# Editing an antibody Fv against a Streptomyces protein

The target is an allene oxide cyclase barrel-like domain-containing protein from Streptomyces: MDGSGPAPDDLLSLLDVSLHTEERGRIGVPLEDGAEPLVVAEGTVVSLGLTFRLGDAVDGLVFEEEHTRDGRVVDRTRTVLGGFRRGGPYEVWLPPRRLPIGRAHCGLYRVGGRLTDGSGRELARTGHRLRLVHVGATPPPRPTTPPRPAPPSRPAPLTRPAPGA

The starting Fv, with heavy (HC) and light (LC) chains each numbered sequentially: VH: QVQLVQSGAEVKKPGASVKVSCKASGYTFTNYYMHWVRQAPGQGLEWMGYIDPDDGDTSYHQNFKDRVTMTRDTSISTAYMELSRLRSDDTAVYYCARHSRVIIRDGNNIIWGQGTTVTVSS VL: DIVMSQSPSSLSASVGDRVTITCKSSQSFSSNDDRELYIAWYQQKPGKSPKLLIYWIFFLESGVPDRFSGSGSGTDFTLTISSLQPEDFATYYCQQFYGQWTFGQGTKLEIK

Structure prediction before any mutation:
């Protein structure tokens, strides 16, 4: 059911996008055009927060995110947010991620996001820039164990999410 | 509101089977894995496995895989755990549980049933 | 299988004390592997279901007092109660919830 054009404007109202970190707390996500990039240190654990209101129930809300560096997509994620009744505001934080460590990973990223319903209809977009910086004294690497053989077959892939609410 | 309601307590003899039910409400049943965890008296929590209620696919802990069967009935939003060839050390409280992959600020990040006591005695 | 090892197995403390419980994972993940983040902490009182306190190492579940906090990285994770209250005497469990679930063996917190 891929219709031409976007969903009606009132189905989802995106009220806020924020980045949550333990060290700095909430960081507002600026508008993509003309905004200064969010500056975040390598190795920071971050969770993207989405605050939205719904004009009608949505059974399978999904957030898709892309990171682009030097014109190339370097990461894609798809997170099922779940079903929501009409109303809100709802505030949902994505699974936390640790930003990569190392000078090779530092630099400017363009981060794009899409909220879709269960049929794949686009309800909203996000966009911002992120500057990943090398901290003057790099924290010591976390302890690692020697590489191990690949684990046995995993349970059902985590691409089938466990949605909230 | 999100709720998991389990079947009542059971008393069984060694060698029998038990089937515990877990009825879900307040959310779309097929969108979440259902986990089963047990706790013997005075002991810790022991994960048994999960079922994907959408297609019925399962993953069992190796200690149970030859005795446990997890099923579901999507028409009544109910998951089941059946443990066969019961032994006295299977006496425990059995829980169903469901978790969310995202952080929900208002709670419901992991939901547990109230537990079902199964007693196995000769 | 991942093993989650809790320390201590039991602890006596007084109201007002700061209490720290640790949990170690037998499996280390690289710094670029988010699987280390799949850590939760529970409180359980006799006859009750486990109550979620901390999700994703750091994040406090709604309705949980802010005297509870979580920290950790790599293989080492910590639950802290900053000023112990009478209602905090219970058993506490850590959990890894990536894929198959693994629980620590528990820490019984008793009144001194």

All structures and binding outcomes here are computed, not measured.

## Step 1: HC M34I + LC D34P

Is this variant a stronger or weaker candidate for binding? Neither; it is predicted to be about equal to the starting design, which remains the working design.

LC D34 rests against target R97 and hydrogen-bonds to the backbone of target R98. Proline keeps neither contact, but the Fv is modelled in a different pose, which may compensate. HC 34 has no steady contact either way.

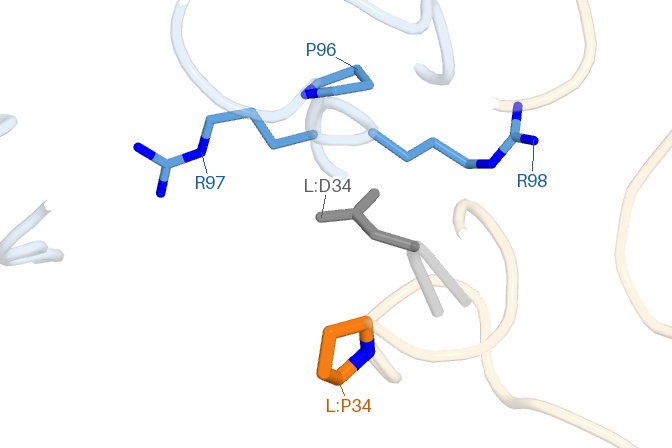
LC D34P, with the old side chain gray, the new one orange and target P96, R97 and R98 blue. In every panel, a dashed line is a polar contact in that particular model; the text goes by what most predictions agree on, which may be fewer bonds.

## Step 2: HC R105W + LC F59N

Does this variant bind better or worse than the working design? Far worse, by prediction, and it is dropped.

HC R105 forms a salt bridge with target E91 and lies against target W93, while LC F59 covers target W93 and P96. The variant cannot be placed reliably. Losing either the charge or the aromatic ring could be responsible.

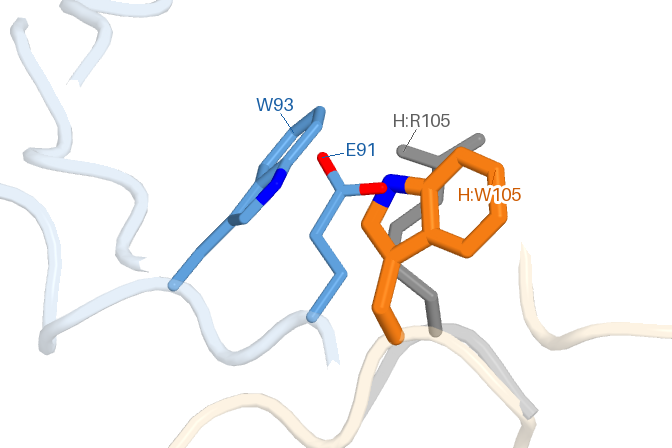
HC R105W laid onto the earlier pose, beside target E91 and W93.

## Step 3: LC S31K

Is this edit favourable for binding? Yes, it is predicted to be, and it enters the working design.

Serine only grazes target R98 and I101, whereas lysine packs against I101, plausibly through its longer hydrocarbon stem. The pose shifts, giving up the HC T28 hydrogen bond to target D59 and the LC Y98 contact with target L158.

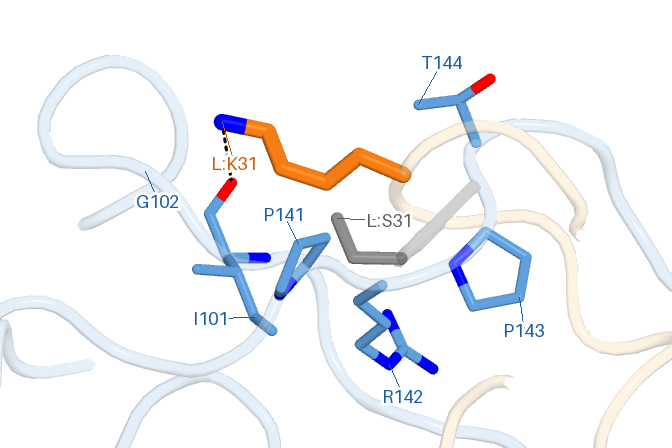
LC S31K near target I101 and R142, with the old binder laid onto the new pose.

## Step 4: HC R101F + LC D34P

How do these edits affect the bound state? They destabilise it in the model and are set aside.

HC 101 trades target P95 for T159, LC 34 again releases target R97 and R98, and the shifted pose separates HC I103 from target P96. These losses probably outweigh the new contact, though neither edit can be blamed alone.

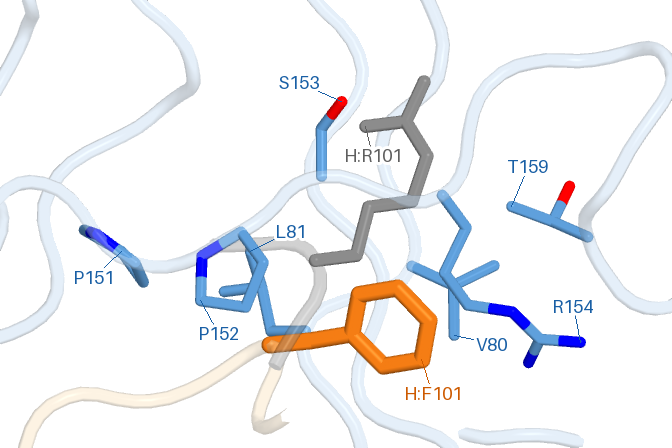
HC R101F near target R154 and T159, with the old binder laid onto the new pose.

## Step 5: LC E61D

Does this edit make a stronger or weaker candidate? Neither; predicted binding is about the same, so the working design stands.

Neither acid touches the target steadily. A shift lets HC N31 hydrogen-bond to target D59 and HC R101 meet target L158, without evident benefit.

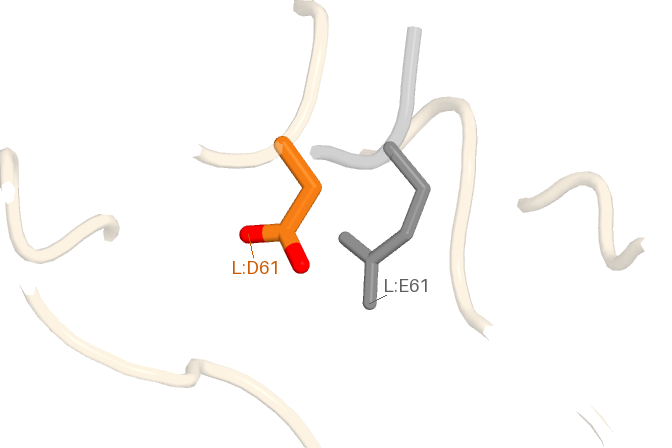
LC E61D, with no target residue close enough to draw.

## Step 6: HC H35N + LC Y38Q

Does the Fv bind better or worse with this pair? Worse; computed binding drops, and neither edit is kept.

Neither position holds the target before or after, so contacts do not explain the result. Both edits remove rings that may support the binding loops, and the pose does move.

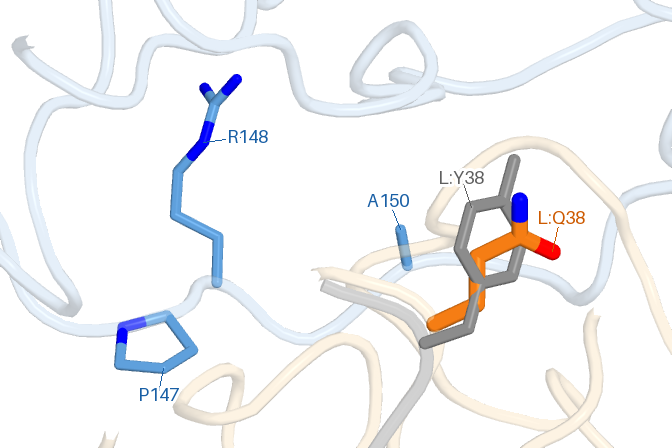
LC Y38Q near target P147, R148 and A150.

## Step 7: LC Y98P

Is proline a favourable change here? No, it is predicted to be strongly unfavourable, and tyrosine stays.

LC Y98 has no steady target contact in the working design, yet the variant yields no trustworthy pose. Proline restricts the backbone and removes an amide hydrogen, so it may distort CDR-L3.

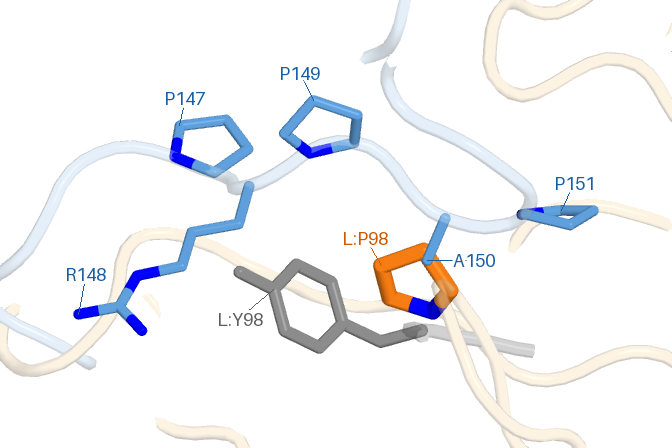
LC Y98P laid onto the earlier pose, near target P147 through P151.

## Step 8: HC H99E + LC D34P

What happens to the bound state with these edits? The modelled complex is destabilised, and both are discarded.

LC 34 loses its hold on target R97 and R98, and HC R101 leaves target P95 as the pose shifts. HC 99 makes no steady contact as either residue, although a new charge could disturb CDR-H3 indirectly.

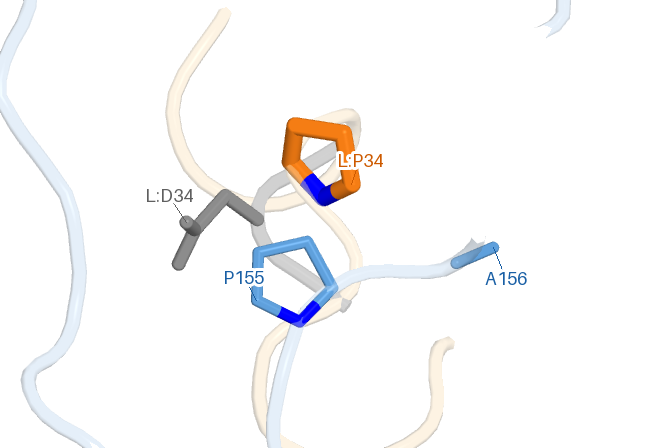
LC D34P near target P155 and A156, with the old binder laid onto the new pose.

## Step 9: HC D106L

Would this variant be a stronger or weaker candidate? Much weaker, the prediction suggests, so aspartate remains.

HC D106 has no lasting target contact, leaving the variant's lack of a reliable pose unexplained. The aspartate may help shape CDR-H3 beside HC R105.

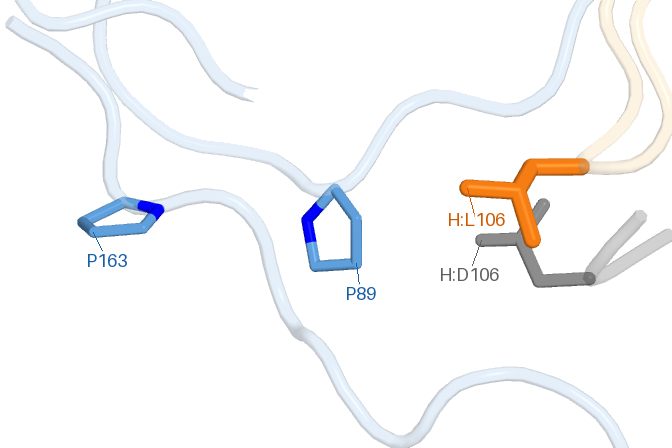
HC D106L with target P89 and P163.

## Step 10: HC R105W

With this edit alone, does the Fv bind the target better or worse than the working design? Far worse; predicted binding falls sharply, and arginine is retained.

No dependable pose emerges, so this edit could account for step 2 without LC F59N. Arginine pairs its charge with target E91 while lying along target W93, a combination that neutral, bulky tryptophan presumably cannot replace.

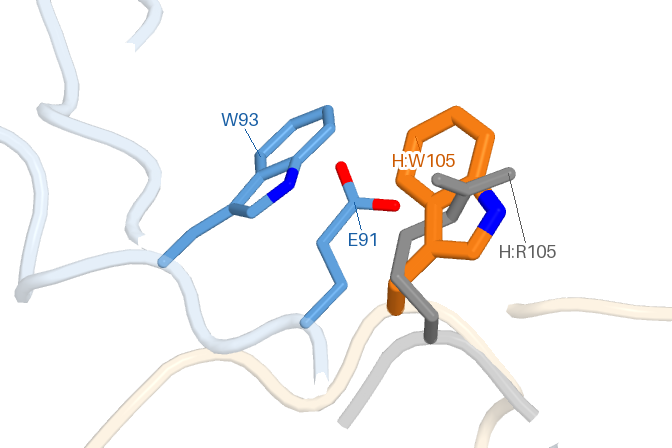
HC R105W beside target E91 and W93.

## Step 11: HC R101F + LC E36D

Is this pair favourable for binding? Yes, it is computed to be, and both edits join the working design.

In a shifted pose, HC F101 keeps arginine's contact with target P95 and adds target P152, S153, R154 and P155. Aromatic rings generally suit proline-rich surfaces. LC D36 preserves the salt bridge to target R98 on a shorter side chain. The added packing may help, but HC R101F sits differently and fares worse with its partner in step 4, so credit belongs to the pair.

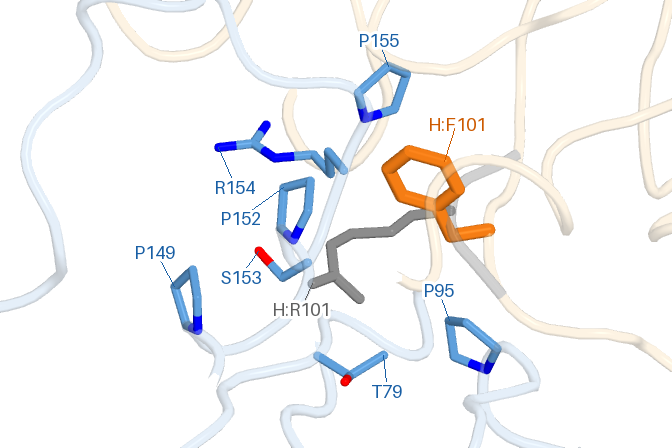
HC R101F among target P95 and P152 through P155.

## Step 12: HC N31H + LC D34W

How does the bound state respond to this pair? It is predicted to be less stable, and the working design is unchanged.

HC N31 only brushes the target, while histidine hydrogen-bonds to target D59 and the G83 backbone and packs against D59 and G82. LC W34 keeps target R97 and reaches R148, but loses the hydrogen bond to the R98 backbone. That loss or the shifted pose may offset the extra contacts.

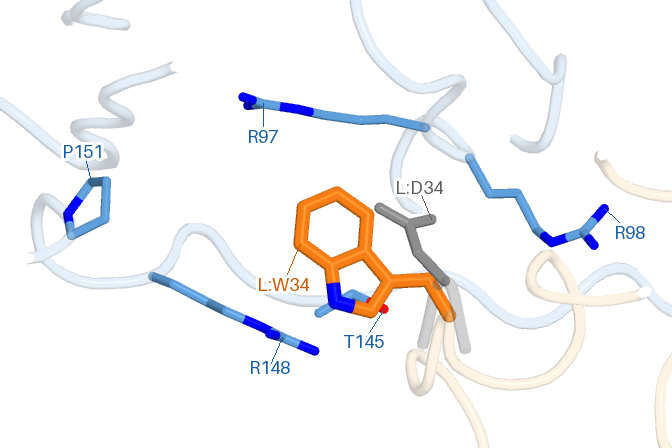
LC D34W beside target R97, R98 and R148.

## Step 13: HC P53L + LC I57A

Do these edits give a stronger or weaker candidate? Stronger, by prediction, and both are carried forward.

Neither position contacts the target steadily, before or after, so the effect is probably indirect. The pose adjusts and HC N31 gains a hydrogen bond to target D59. That bond also appears in step 5 without benefit, making it an incomplete explanation.

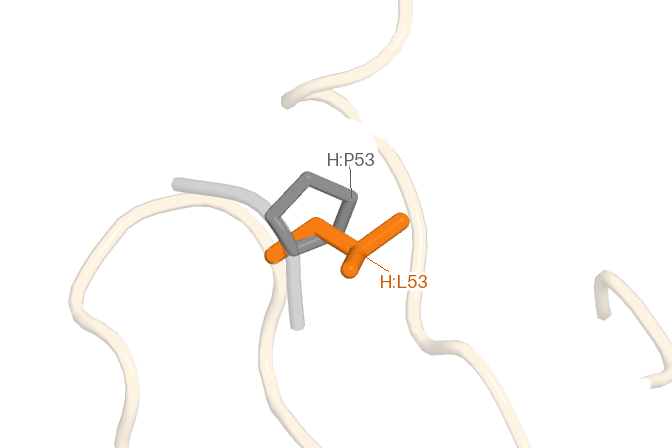
HC P53L, with no target residue near enough to show.

## Step 14: HC Y32M + LC F29I

Does this variant bind better or worse? Far worse in the computation, and it is rejected.

HC Y32 only skims target G82 and G83, and LC F29 has no steady contact, yet the variant finds no convincing pose. One or both rings may brace their own loops.

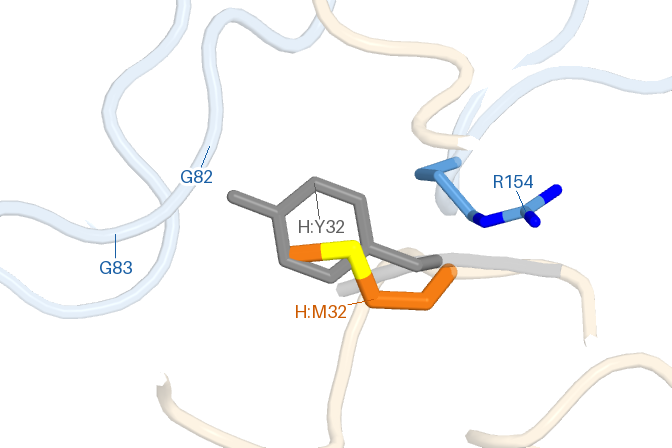
HC Y32M laid onto the earlier pose, near target G82, G83 and R154.

## Step 15: LC L37Y + LC F58R

Are these edits favourable for binding? No, they are predicted to be unfavourable and are left out.

LC R58 gains a salt bridge to target E22, where phenylalanine has no steady contact in the working design. LC Y37 keeps target V45 and P96 but loses R97. As the pose shifts, HC N31 and V102 gain packing, but HC I103 leaves target P96, and LC D33 and D36 lose their bonds to target R98. The new salt bridge apparently cannot repay these losses.

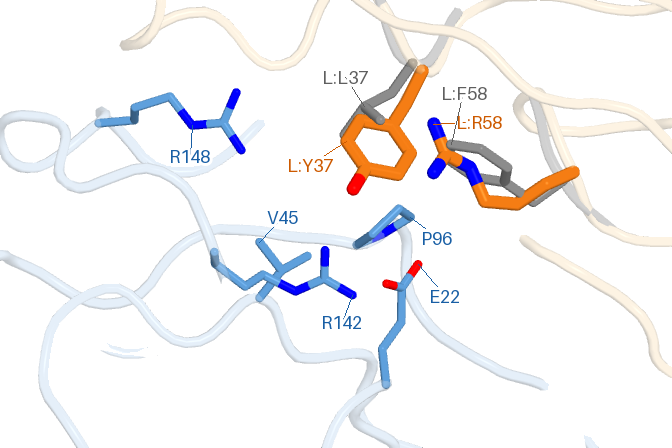
LC L37Y + LC F58R near target E22, V45 and P96, with the old binder laid onto the new pose.

## HC P53L + HC R101F + LC S31K + LC E36D + LC I57A

The best design dates from step 13. It is predicted to bind far better than the start, with moderate confidence in its interface.

Its sequence: VH: QVQLVQSGAEVKKPGASVKVSCKASGYTFTNYYMHWVRQAPGQGLEWMGYIDLDDGDTSYHQNFKDRVTMTRDTSISTAYMELSRLRSDDTAVYYCARHSFVIIRDGNNIIWGQGTTVTVSS VL: DIVMSQSPSSLSASVGDRVTITCKSSQSFSKNDDRDLYIAWYQQKPGKSPKLLIYWAFFLESGVPDRFSGSGSGTDFTLTISSLQPEDFATYYCQQFYGQWTFGQGTKLEIK

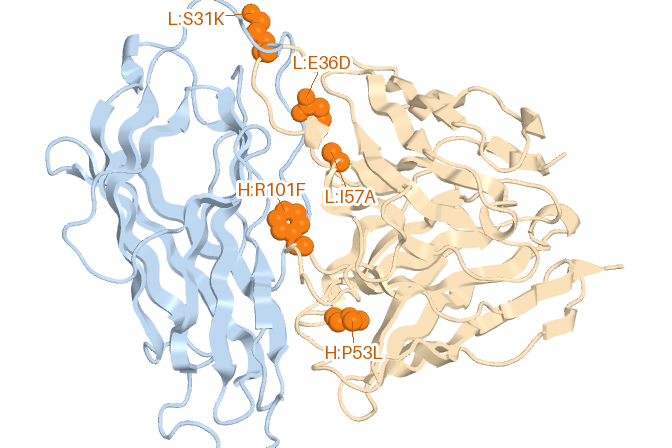
The final complex, with the target pale blue, the binder pale orange and side chains that differ from the start as orange spheres.

## What this target wants

The predictions favour a CDR-H3 that pairs with the target strand E91 to W93 through the backbones of HC I103 and R105. Arginine at HC 105 complements target E91, while hydrophobic HC F101, V102 and I103 cover target L81, V92, W93, P95, P96 and L158. At the edge, polar HC N31 meets target D59.

On the light chain, they favour acids at LC 34 and 36 facing target R98, lysine at LC 31, leucine at LC 37 against target V45, P96 and R97, and aromatic LC W56 over target P95 and P96.

They disfavour HC R105W, HC D106L and LC Y98P and, less certainly because the edits come in pairs, stripping rings from CDR-H1 and CDR-L1 or loosening the hold on target R98. Extra contacts alone do not ensure better predicted binding, and a residue without target contacts is not necessarily free to change.